The target is the delta subunit of mitochondrial ATP synthase from Neurospora crassa.

Target sequence: AEAVADKIKLSLSLPHQAIYKSQDVVQVNIPAVSGEMGVLANHVPSIEQLKPGLVEVIEESGSNKQYFLSGGFAVVQPGSKLSINAVEGYALEDFSAEAVRAQIAEAQKIVSGGGSQQDIAEAQVELEVLESLQAVLK

The site spans a set of strands, their adjoining loops and neighbouring helices, mixing hydrophobic patches with several glutamates. The binder is a 78-residue minibinder.

Starting sequence: GQLERAQRRIERAWRETDPDDPADARKFLGWYLAYALAQYVGDDATADLIDRMAAPDPAGFIDELLDRERRFFQRLVR

Computed backbone of the complex, before any changes:
């Protein structure tokens, strides 16, 4: 009973900033490659690769914060600690649906033969991210 | 093939990463991006990506990959 935590300590970091710094939260939903995953207090230790997708943080206040991340990794450690490191990310409301549509059109043009093999590969990686982001935008 | 070799490298990288060490995190994120590209290029290019990440000092290449992703994301926000 006394060893049972009721919150997770979340660290959510990008290479250039921290979004959460060891902050108590109720639950974090992550887009693991193995499947979508809810992390609550006392979750078993785990190491997960993340695909581009939505991370949802349910704060102690009950607020649900949504971030779209371009992938990375998540580590669940003993003691109800969760560390997420992502390549890039922003709060979902920061994204422009118009900008996303424009970038999808540009990437599709490149994939259709608008560049070198390297250009096409880069555009294909971008399209995976863009399509995932478009699916969650309203 | 080379894609399977890259997959083993990213798996090894994340098992060895201290998530609270920024240098370890950056190295894993570099492998993550390199592996994403490897899925769309041929064996020769995949071998090159692996060699650049496995080099004694991959920091410049890691910075390149992270900067490209950052610029990509910056085009998507208000």
């Amino acid at each position: 009973a006394e060893a049972v935590a009721d919150k997770i300590k979340l660290s959510l970091s990008l290479p250039h900033q921290a979004i959460y710094k060891s902050q108590d939260v109720v639950q974090v939903n992550i887009p693991a490659v193995s499947g979508e995953m809810g992390v609550l207090a006392n979750h078993v230790p785990s190491i997960e690769q993340l695909k581009p997708g939505l991370v949802e943080v349910i704060e102690e206040s009950g607020s649900n914060k949504q971030y779209f991340l371009s992938g990375g990794f998540a580590v669940v450690q003993p003691g109800s600690k969760l560390s997420i490191n992502a390549v890039e990310g922003y709060a979902l409301e920061d994204f422009s649906a118009e900008a996303v549509r424009a970038q999808i059109a540009e990437a599709q043009k490149i994939v259709s033969g608008g560049g070198s093999q390297q250009d096409i590969a880069e555009a294909q990686v971008e399209l995976e991210v863009l399509e995932s982001l478009q699916a969650v935008l309203k | 093939g080379q894609l399977e070799r890259a997959q083993r490298r990213i798996e090894r990288a994340w098992r060895e990463t201290d998530p609270d060490d920024p240098a370890d995190a950056r190295k894993f994120l570099g492998w993550y991006l390199a592996y994403a590209l490897a899925q769309y290029v041929g064996d020769d290019a995949t071998a090159d990506l692996i060699d650049r990440m496995a080099a004694p000092d991959p920091a410049g290449f890691i910075d390149e990959l992270l900067d490209r992703e950052r610029r990509f994301f910056q085009r998507l926000v208000r």

Every structure and binding outcome here is predicted, and none is measured. Mutations are always in the binder, and each variant is compared with the current lead, initially the starting design.

## Variant 1

Q: Binder Y40, in helix 2, lies against target A121, Q124 and V125 and hydrogen-bonds to E128. What does Y40H do?

A: Predicted binding is about the same. Histidine loses target V125 but keeps the E128 bond, which may be enough.

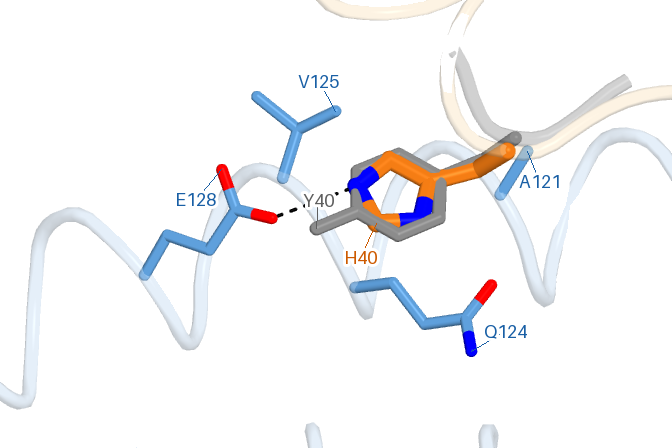
Y40H, with the old side chain gray, the new one orange, and target A121, Q124, V125 and E128 blue. Here and below, any dashes link polar atoms that lie close in one sampled model; the text follows the consensus of the predictions, so the two can differ.

## Variant 2

Q: In helix 1, binder W14 rests on target I47, E48 and Q49. How does W14M fare?

A: It is expected to enhance affinity and becomes the current lead. Methionine keeps target I47 and Q49, while binder P19 and A25 gain contact with target F73. A slimmer side chain may let the binder settle against the strands.

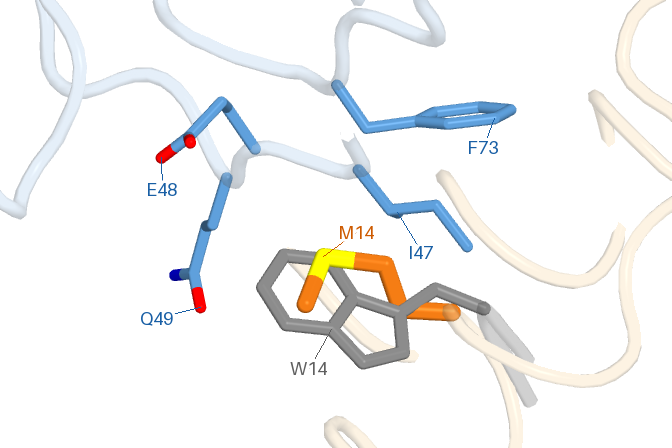
W14M beside target I47, E48, Q49 and F73.

## Variant 3

Q: Binder Y40 bonds to target E128, while binder G42 and Q74 only graze target Q117 and Y90, respectively. What about Y40H+G42S+Q74R?

A: Expected affinity hardly moves. H40 keeps the bond, S42 makes no lasting contact, and R74 hydrogen-bonds to target Y90. Losses elsewhere may offset that addition.

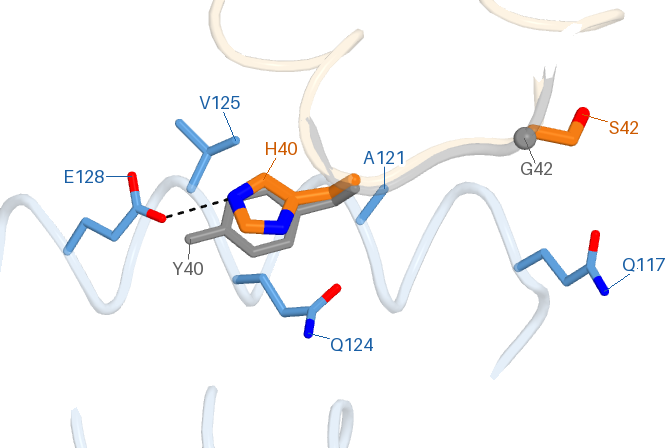
Y40H and G42S with target Q117, A121, Q124, V125 and E128.

## Variant 4

Q: In helix 4, binder E69 hydrogen-bonds to target S70 and touches V87 and E88. Binder F73 meets a broad target patch including F68, Y90, F95 and V129, and binder G42 skims target Q117. What follows from G42S+E69H+F73M?

A: Predicted binding is stronger, and all three mutations are carried forward. H69 preserves the glutamate's contacts, M73 covers just target S70, E88, Y90 and F95, and S42 has no stable partner. Removing a negative charge beside target E88 could help, but no mutation is isolated.

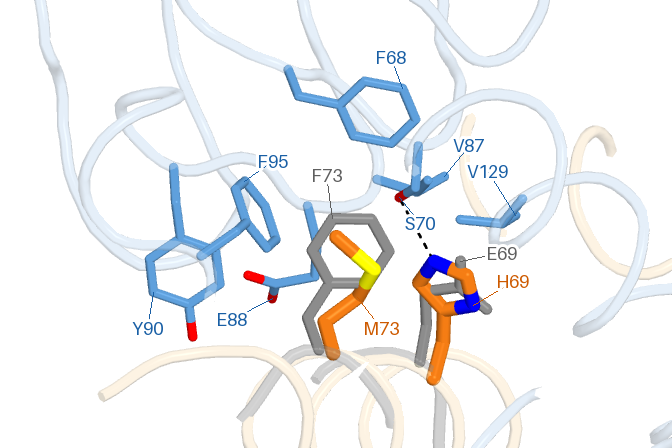
F73M and E69H among target F68, S70, E88, Y90 and F95.

## Variant 5

Q: Binder Y40 still touches target A121, Q124, V125 and E128. What does Y40H do in this background?

A: It leaves predicted binding essentially unchanged. Again the bond to target E128 survives, and the V125 contact appears dispensable.

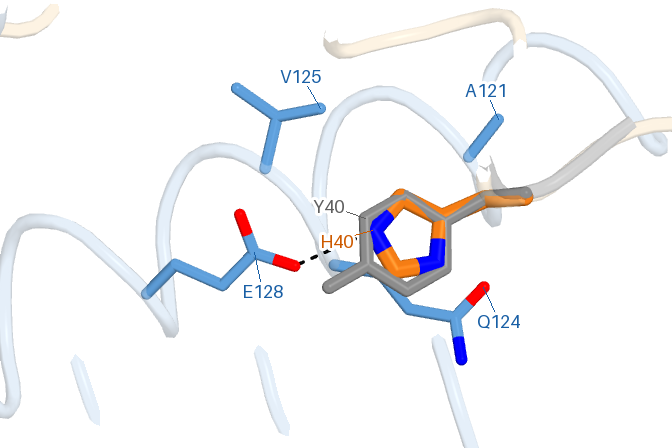
Y40H facing target A121, Q124, V125 and E128.

## Variant 6

Q: Binder Y32, in helix 2, lies across target Q49, G71, G72 and V87 and hydrogen-bonds to the L50 backbone. What happens with Y32N?

A: The mutation is predicted to weaken binding. Asparagine offers only a hydrogen bond to target Q49, and binder M14 and P19 lose contacts too. Glycines leave backbone exposed, a surface that a broad ring probably covers better than a short amide.

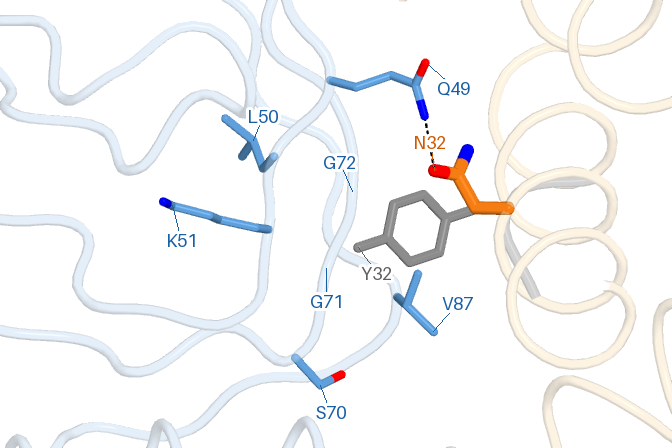
Y32N with target Q49, L50, G71, G72 and V87.

## Variant 7

Q: Binder H69 contacts target S70, V87 and E88, and binder Y40 bonds to target E128. How does Y40H+H69D compare?

A: Predicted affinity is similar. H40 retains its bond, and D69 bonds to target S70 and touches V87 but leaves E88. Tolerance of aspartate argues against charge removal alone explaining variant 4.

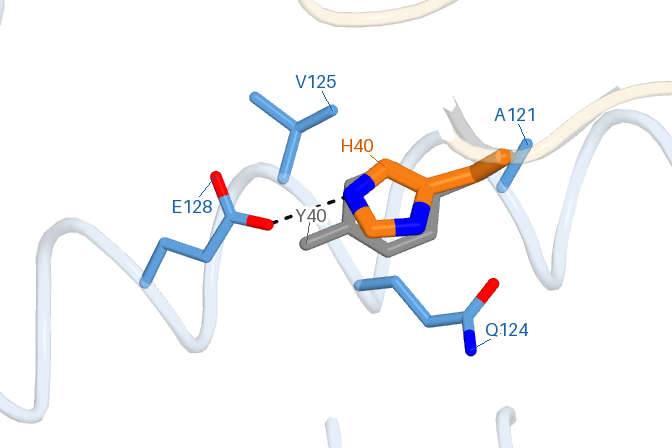
Y40H near target A121, Q124, V125 and E128.

## Variant 8

Q: Binder M73 touches target S70, E88, Y90 and F95, and binder V77, in the tail, touches target Y90, D94 and F95. What comes of M73F+V77R?

A: No clear change in binding is predicted. The restored ring regains target F68, G89 and V129, while R77 hydrogen-bonds to target Y90 but loses F95. Either hydrophobic residue seems to serve at binder position 73.

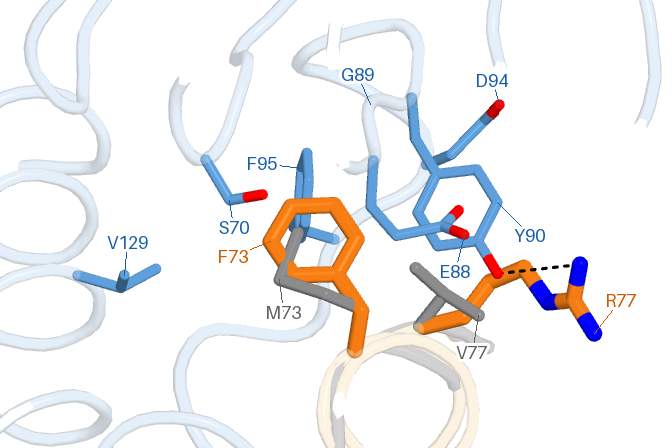
M73F and V77R against target E88, Y90, D94, F95 and V129.

## Variant 9

Q: In helix 4, binder F72 sits on target E126, V129 and L130, while binder M73 reaches target Y90 and F95. What is the effect of F72Y+M73Q?

A: Predicted binding holds level. Y72 keeps target E126 and L130, while Q73 leaves the aromatic residues, touches target E88 and bonds to E126. New hydrogen bonding may compensate for lost packing.

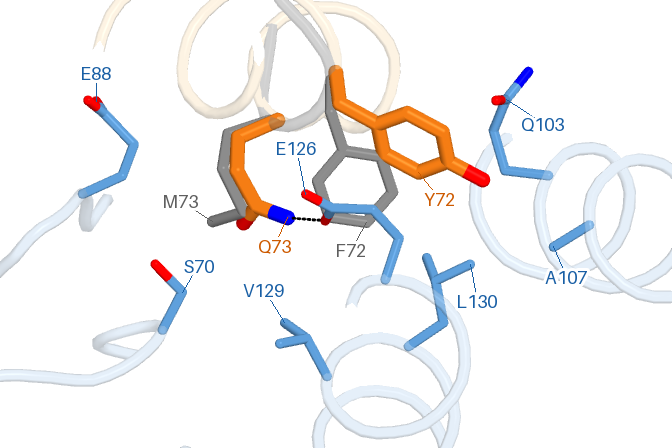
M73Q and F72Y with target S70, E88, E126, V129 and L130.

## Variant 10

Q: Binder Y32 bonds to the target L50 backbone, binder L33 touches target V87, and binder F72 covers target E126, V129 and L130. How does Y32H+L33I+F72R do?

A: The combination is expected to reduce affinity. H32 bonds to the target G72 backbone but loses Q49, L50 and V87, while I33 keeps target V87. R72 forms salt bridges with target E122 and E126 but leaves V129 and L130. Lost packing at either aromatic position could be responsible.

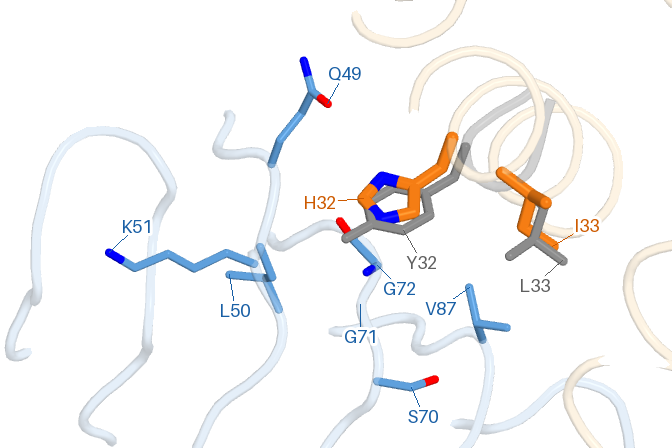
Y32H and L33I beside target Q49, L50, G71, G72 and V87.

## Variant 11

Q: Along helix 2, binder F28 leans on target F73 and binder Y40 bonds to target E128. What does F28T+Y40H bring?

A: Predicted binding is slightly stronger, making this the current lead. Both of those contacts persist, and binder L29 and Y32 gain packing against target N85 and L50, respectively. Y40H alone is neutral on the same background, which points to F28T or the pairing. The smaller threonine may let the helix sit closer.

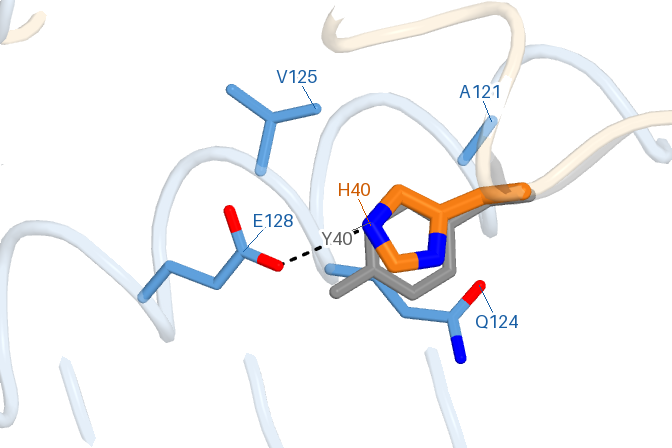
Y40H alongside target A121, Q124, V125 and E128.

## Variant 12

Q: Binder A36, in helix 2, touches target V125. What does A36R change?

A: Expected affinity stays much the same. Arginine adds contact with target P52 and a salt bridge to E128, gains perhaps cancelled by the cost of ordering a long side chain.

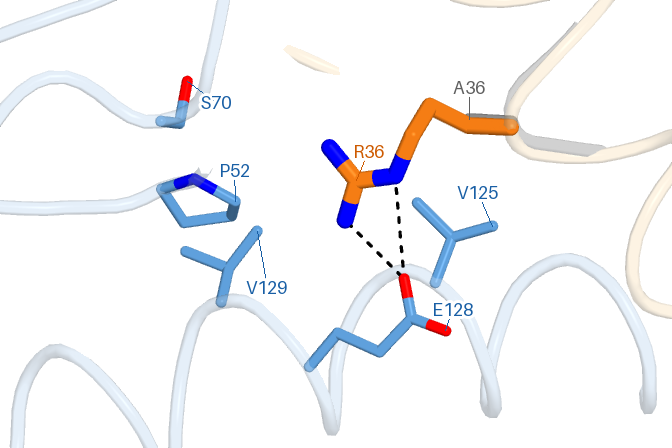
A36R with target P52, V125 and E128.

## Variant 13

Q: Binder V41, in a loop, brushes target A121. Binder F72 covers target E126, V129 and L130, and binder V77 meets target Y90, D94 and F95. What about V41L+F72L+V77R?

A: The set is predicted to be neutral for binding. L41 rests on target Q117 and A121, L72 keeps only target E126, and R77 forms a salt bridge with target D94. Gains and losses may balance.

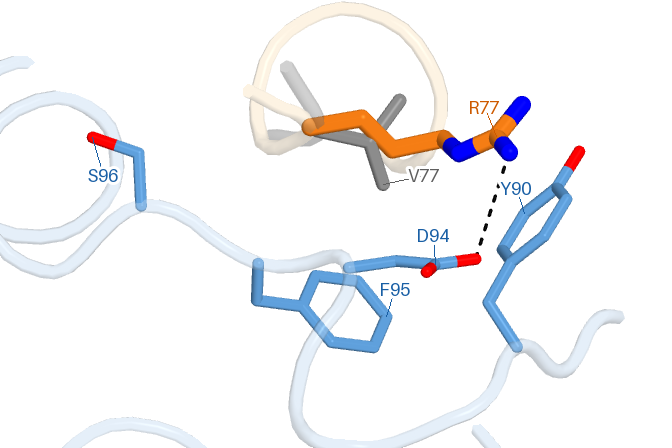
V77R near target Y90, D94, F95 and S96.

## Variant 14

Q: Binder loop residue D20 hydrogen-bonds to target S83, and binder R70, in helix 4, touches target H16 and E88. Where does D20Y+R70D land?

A: It roughly matches the current lead in predicted binding. Y20 bonds to target Q77 and rests on S83, possibly offsetting repulsion between binder D70 and target E88.

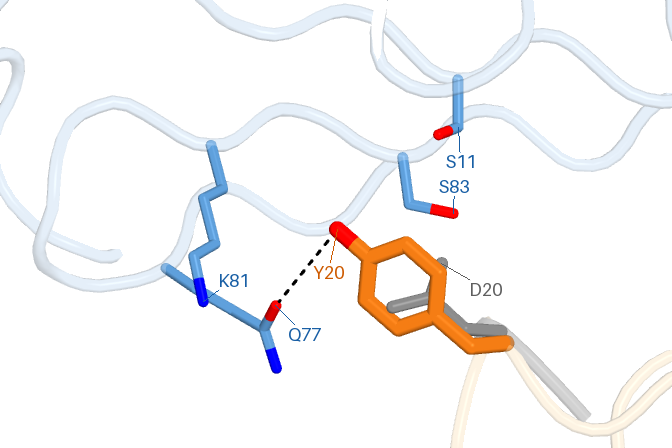
D20Y among target S11, Q77, K81 and S83.

## Variant 15

Q: Binder M14 now contacts target Q49 and F73, while binder V41 just reaches target A121. How does M14I+V41L perform?

A: Little difference in affinity is expected. I14 adds target I47 and L41 meets target Q117 and A121, but binder R68 and R75 lose interactions with target glutamates. Isoleucine seems a workable substitute for methionine.

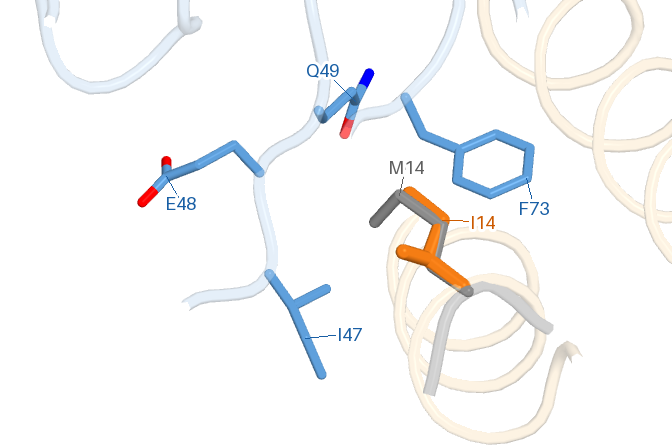
M14I against target I47, E48, Q49 and F73.

## Variant 16

Q: Binder T28 touches target F73, and binder F72 lies on target E126, V129 and L130. What results from T28I+F72K?

A: Predicted binding is weaker. I28 keeps target F73, while K72 trades target V129 and L130 for a salt bridge to E122. Leucine loses the same contacts in a neutral variant, so charge beside this hydrophobic patch may be the problem, though T28I could contribute.

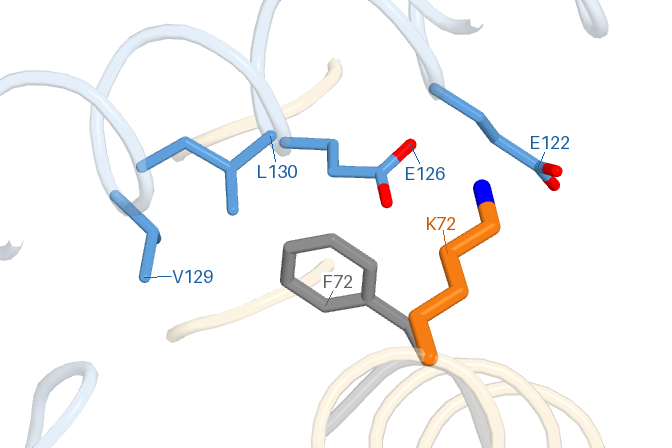
F72K with target E122, E126, V129 and L130.

## Variant 17

Q: Binder A45, in helix 3, has no consistent contact with the target. What does A45E do?

A: Predicted binding is effectively unaltered. Glutamate hydrogen-bonds to target Q117, probably at the rim, where competition from water limits the benefit.

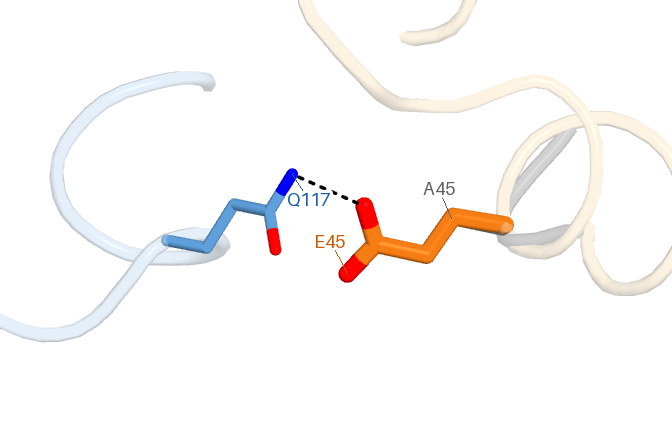
A45E beside target Q117.

## What the target wants

The best design is variant 11, carrying W14M+F28T+Y40H+G42S+E69H+F73M. Its predicted binding is far stronger than the start's, and its interface is modelled with confidence.

Final sequence: GQLERAQRRIERAMRETDPDDPADARKTLGWYLAYALAQHVSDDATADLIDRMAAPDPAGFIDELLDRHRRFMQRLVR

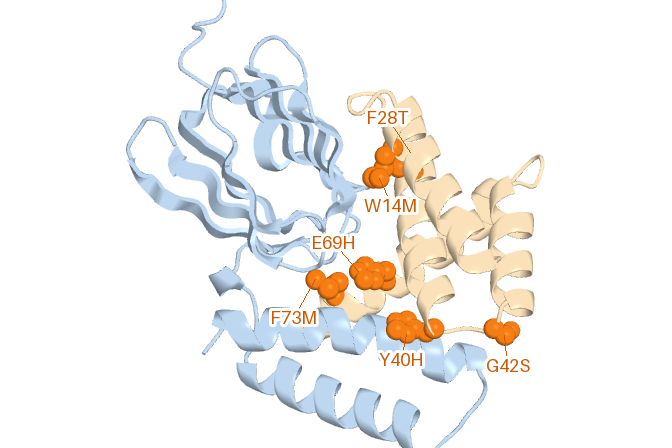
The final complex, with the target pale blue, the binder pale orange and side chains that differ from the start as orange spheres.

Binder helices 2 and 4 carry most of the interface. On the target's strands, the predictions favor tyrosine at binder position 32, covering target G71 and G72 and bonding to the L50 backbone. Nearby, they favor a medium-sized hydrophobic residue over tryptophan at binder position 14 and, tentatively, threonine at 28.

In helix 4, the predictions favor an uncharged, largely hydrophobic residue at binder position 72. Binder H69 and M73 arrive together with S42, and both positions tolerate alternatives. Every residue tried at 69 can bond to target S70, just as either residue at binder position 40 bonds to target E128. Binder L29, L37 and L76 supply further packing but are untested.

The predictions argue against shrinking binder Y32 and, less directly, against lysine or arginine at binder position 72. Extra polar contacts from binder positions 36 and 45 bring no clear predicted gain.